How does a binder cover greasy side chains while also satisfying the polar and charged groups around them? That is the problem at this site on the AMP-binding protein of Actinobacillus delphinicola, where valines, leucines and isoleucines lie among tyrosines, lysines and glutamates. The binder is a 123-residue nanobody. All structures here are computed, and each change in binding reflects a prediction model's assessment of the interface, not a measurement.

Target sequence: MQHNKKFPLWQSEHFQQNEGLLEGVVPEDLVYLKDHFAEFPLVPGVVELQWAVDFIPRLIGCESVEIEKIQKLKYQKFLRPNDRFILKLKWLPEKQQVLFELKTVDENCASGTIKVNVLC

Starting nanobody: QVQLVESGGGLAQAGGSLRLSCAASGRTRSILSTAWFRQPPGKEREFVAAGYRFVGPTYYADSVKGRFTISRDNAKNTVYLQMNSLKPEDTAVYYCAAANLFGYGGEEEYRYWGQGTQVTVSS

Numbering runs sequentially along each chain, without an antibody scheme. At the outset, the binder's CDR2 loop lies against target V46, I67 to I70, and L73, while CDR3 reaches target K6, Y32 and the stretch from P44 to V53.

## Trial 1

Consider F54L in CDR2. Does it raise, lower or preserve predicted binding? It raises it, and this variant becomes the working design.

Leucine keeps the phenylalanine's contacts with target I67, E68 and I70 but gives up K69, and binder F102 leaves target I67. Lost contacts do not explain a gain, though a smaller, flexible hydrophobe may fit this strand more comfortably.

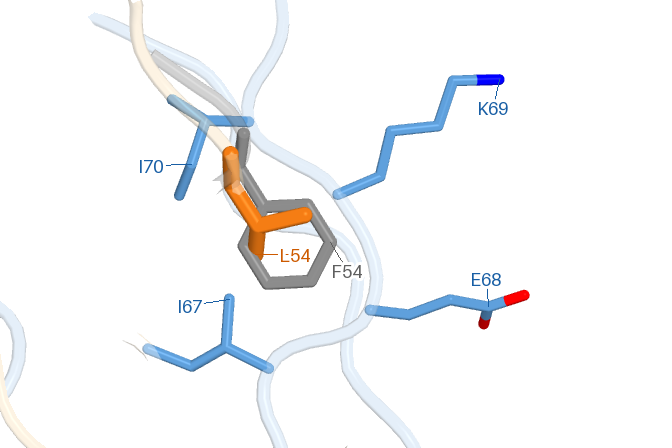
F54L beside target I67, E68, K69 and I70, with the old side chain gray, the new one orange and the target's residues blue. Only one of the repeated predictions is pictured each time, with dashes for its possible hydrogen bonds; the discussion ignores those that don't recur across predictions.

## Trial 2

Can V55P+Y59F+L101K be regarded as beneficial? No, the prediction is much worse, and the set is dropped.

Previously, binder V55 meets target I70 and L73, binder Y59 meets target V46, and binder L101 grazes target Q50. Afterward the nanobody cannot be placed reliably. Proline might distort CDR2, but no single replacement can be blamed.

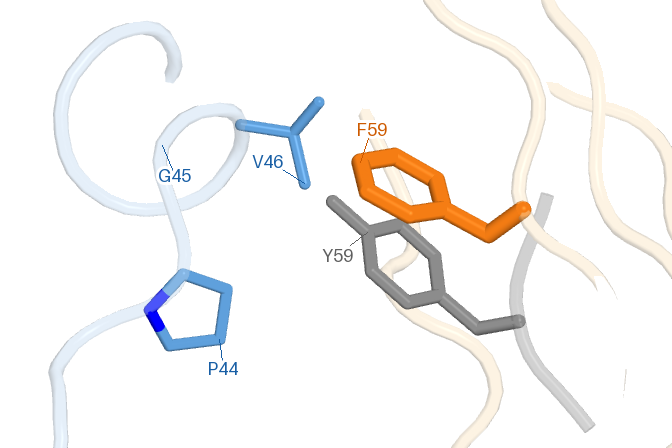
Y59F with target P44, G45 and V46.

## Trial 3

How does modelled binding shift, if at all, with G105N in CDR3? It hardly moves, so glycine stays.

The glycine has no stable partner, and asparagine only brushes target Y32. Binder Y59 adds contact with target P44 and a hydrogen bond to the V46 backbone, and binder E109 settles against target Y32, while binder Y104 loses target D35. These adjustments bring no clear net benefit.

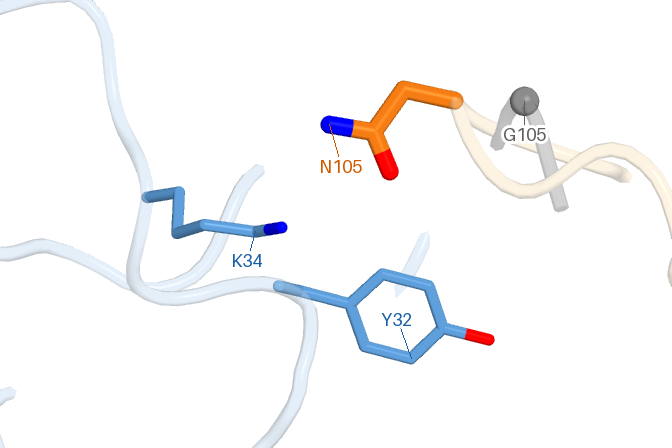
G105N with target Y32 and K34.

## Trial 4

Consider Y52F in CDR2. What happens to predicted binding? It falls, and tyrosine is retained.

Both rings rest on target V46, so the contacts leave the loss unexplained. The missing hydroxyl may help support the binder's own loops.

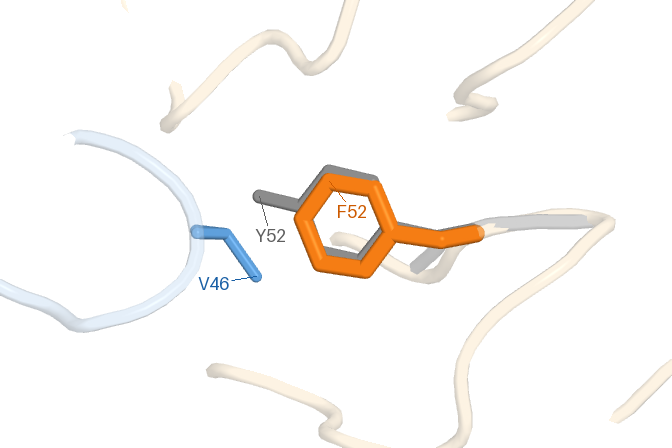
Y52F with target V46.

## Trial 5

Is L101Q in CDR3 expected to help? No, it makes little difference, and leucine remains.

Either side chain merely skims target Q50. With so little of it engaged, swapping a hydrophobic group for a similarly sized polar one plausibly costs little.

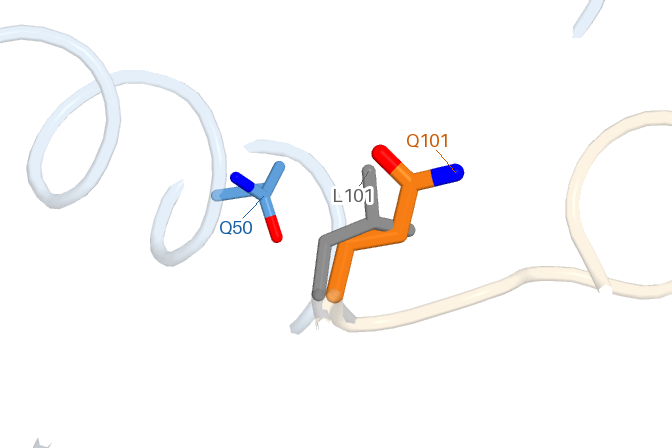
L101Q with target Q50.

## Trial 6

Which way, if either, does G106L in CDR3 move computed binding? Sharply upward, and it joins the working design.

Where glycine makes no lasting contact, leucine lies against target K6, V31 and Y32, and binder E109 also closes onto that tyrosine. A valine, an aromatic ring and the hydrocarbon stem of a lysine offer a nonpolar surface, and covering it probably accounts for the gain.

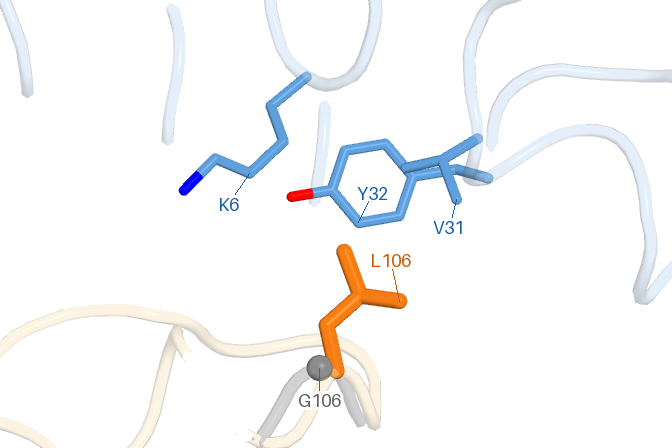
G106L with target K6, V31 and Y32.

## Trial 7

Consider Y52A+Y59L+L101R. Does predicted binding rise, fall or hold? It falls, and none is kept.

Binder positions 52 and 59 both leave target V46, the new leucine turning to target F37, while the arginine leans on target Q50. Binder F102 loses target V53, and binder L106 loses target K6. New links form from binder R29, R53 and P57 to target E66, I67 and V46 respectively, but apparently do not compensate.

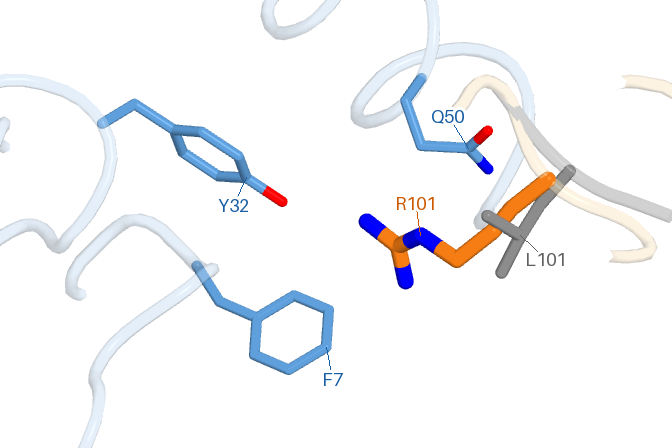
L101R with target F7, Y32 and Q50.

## Trial 8

Can L54V+F102P+Y104F be counted as an improvement? No, it is predicted to be highly detrimental and is discarded.

In the working design, L54 touches target I67 and E68. Binder F102 sits among target L49, Q50, V53 and I70, and binder Y104 spans target Y32, D35, P44, V46 and V47. The variant has no dependable docking arrangement. Proline is a suspect, since it removes a ring and could disrupt position 102's backbone hydrogen bond to target Q50, but its effect is not isolated.

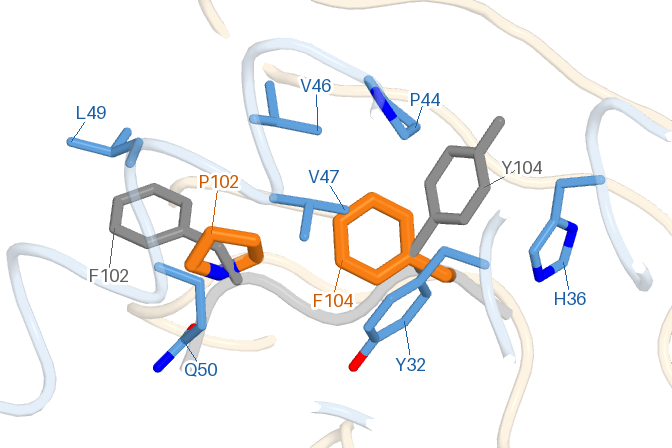
Y104F+F102P with target Y32, P44, V46, V47, L49 and Q50.

## Trial 9

How does modelled binding respond to Y52N+F102R+Y104L? It drops steeply, so the working design stands.

The nanobody shifts on the site. Its R102 forms a salt bridge with target D54 and a hydrogen bond to Y32, but approaches the like-charged target K6. Binder L104 keeps part of the tyrosine's footprint, binder N52 and Y59 lose target V46, and binder L106 loses target V31 and Y32. New polar bonds seem a poor exchange for that nonpolar packing.

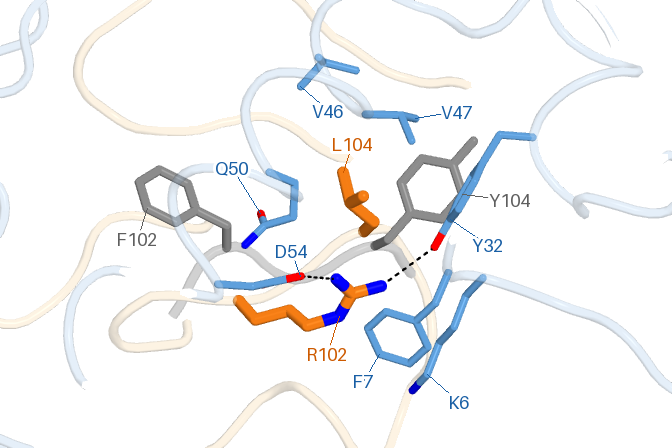
F102R+Y104L, with the old binder laid onto the new pose, near target K6, Y32, V46, Q50 and D54.

## Trial 10

Consider F102Y alone. Does it strengthen, weaken or preserve predicted binding? It weakens it greatly, and phenylalanine stays.

Tyrosine keeps the contacts with target L49, Q50, V53 and I70, including the backbone hydrogen bond, and binder R53 gains a hydrogen bond to the target I67 backbone. The contacts thus show no cause. A reasonable inference is that the added hydroxyl is crowded, or stripped of water without finding a partner.

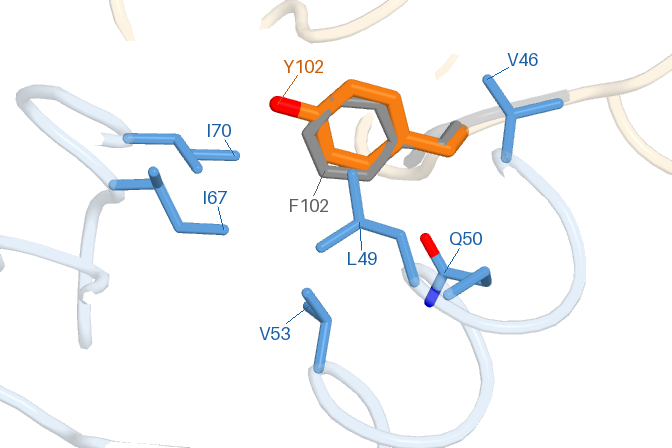
F102Y with target V46, L49, Q50, V53, I67 and I70.

## Trial 11

Does L101F benefit the modelled interaction? No, it is detrimental and is left out.

The ring presses on target Q50, which leucine only grazes. Since glutamine is tolerated here, the trouble may be rigid bulk beside a polar residue. More contact need not mean a better fit.

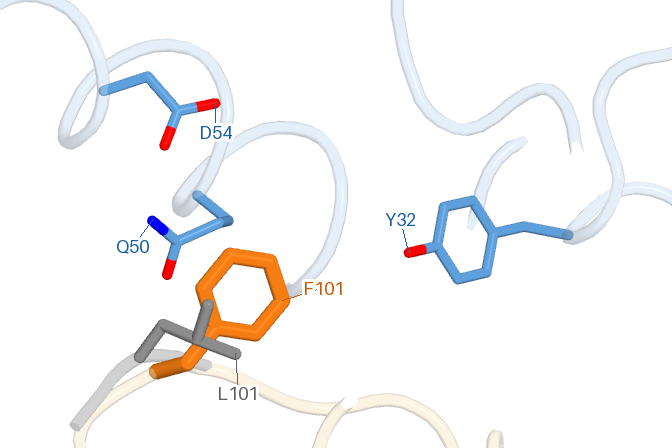
L101F with target Y32, Q50 and D54.

## Trial 12

What shift in binding, if any, is expected from Y59Q+Y104V+E109I? A large downward one, so all are set aside.

Binder position 59 trades target V46 for F37. The valine at 104 reaches target F37 and P44 but abandons Y32, D35, V46 and V47, and isoleucine cannot make the glutamate's hydrogen bond to target Y32. Losing the broad ring may matter most, though the effects cannot be separated.

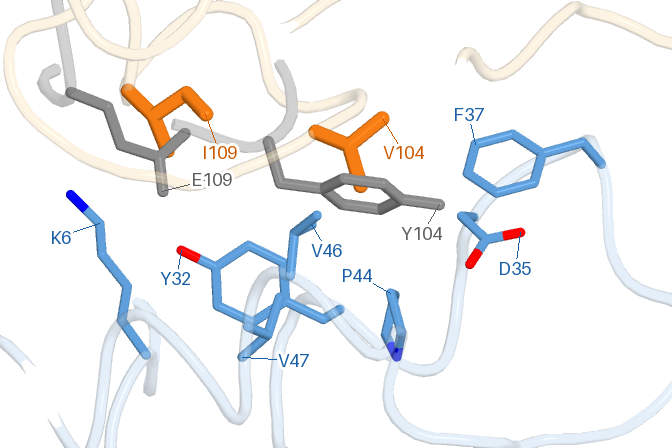
Y104V+E109I with target K6, Y32, F37, P44, V46 and V47.

## Trial 13

Consider V55I+P57D+G103A. Is predicted binding higher, lower or unchanged? It is higher, and all three enter the working design.

Isoleucine keeps the valine's hold on target I70 and L73. Binder positions 57 and 103 previously lack steady partners. Now aspartate lies against target Y75 and hydrogen-bonds to it, while alanine brushes target V46, which binder F102 also reaches. A carboxylate suits a tyrosine hydroxyl, but the credit belongs to the set.

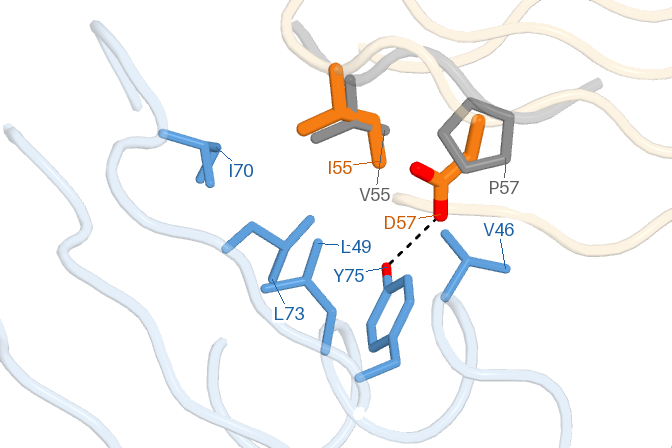
V55I+P57D with target V46, L49, I70, L73 and Y75.

## Trial 14

Can Y59S in CDR2 be called beneficial? No, it is predicted to be inconsequential, and tyrosine remains.

Serine loses the contact with target V46, as do binder F102 and Y104, while binder D57 gains one. That exchange may be why the ring is dispensable in this design.

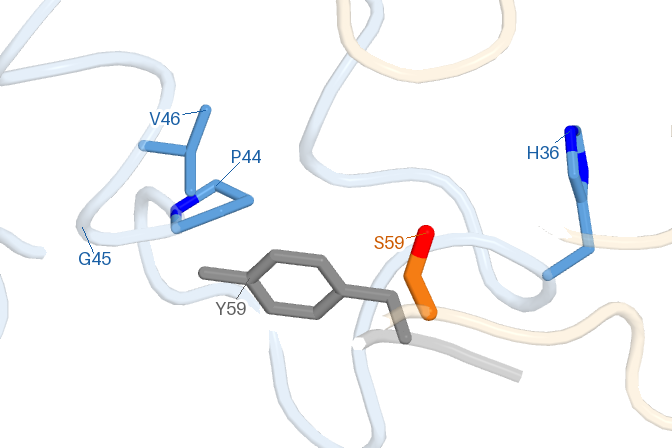
Y59S with target H36, P44, G45 and V46.

## Trial 15

Does computed binding shift with E109D in CDR3? Not appreciably, so glutamate is kept.

The shorter acid gives up packing and hydrogen bonding with target Y32 and forms a salt bridge with target K6. One interaction appears to stand in for the other.

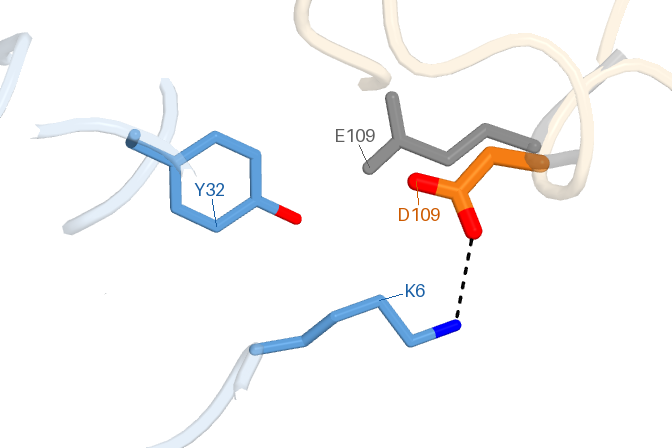
E109D with target K6 and Y32.

## Trial 16

Consider E108H in CDR3. Does it raise, lower or preserve predicted binding? It roughly preserves it, and the working design is unchanged.

Glutamate hydrogen-bonds to target N4 and forms a salt bridge with target K6, whereas histidine only skims that lysine. Such bonds may be worth little where water competes for them.

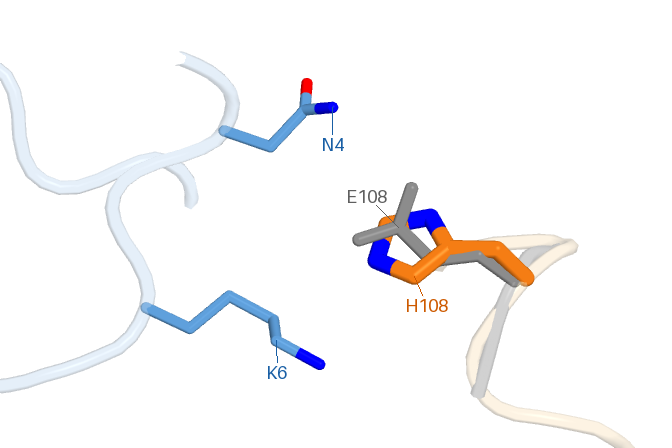
E108H with target N4 and K6.

## What the predictions favor

The best design carries F54L+V55I+P57D+G103A+G106L. Its interface is confidently modelled, and its predicted binding is far better than the starting nanobody's.

Final sequence: QVQLVESGGGLAQAGGSLRLSCAASGRTRSILSTAWFRQPPGKEREFVAAGYRLIGDTYYADSVKGRFTISRDNAKNTVYLQMNSLKPEDTAVYYCAAANLFAYGLEEEYRYWGQGTQVTVSS

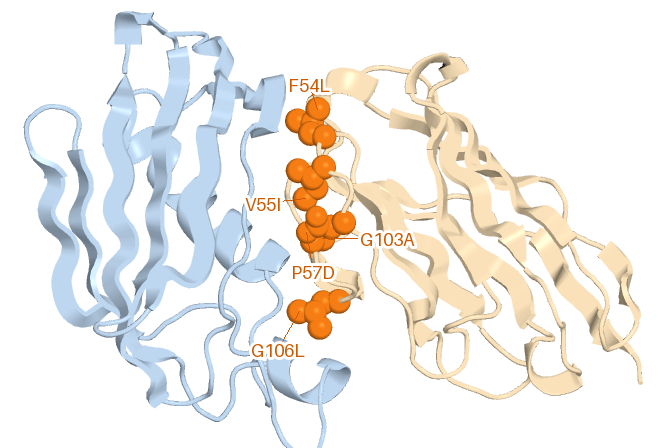
The final complex, with the target pale blue, the binder pale orange and the side chains that differ from the start as orange spheres.

The predictions favor closely fitted nonpolar side chains at the heart of this site. In the binder's CDR3, that means phenylalanine at 102 against target L49, V53 and I70, and leucine at 106 over target K6, V31 and Y32. Tyrosine at binder position 104 also looks central, although it is never replaced alone. In CDR2, they favor tyrosine at 52 and leucine at 54, along with I55 and D57 when these accompany A103 in CDR3.

Binder positions 59, 105, 108 and 109 each tolerate the single replacement tried there. The predictions argue against adding a hydroxyl at 102, removing the one at 52, placing phenylalanine at 101, or making combined replacements that strip the rings from 102 or 104.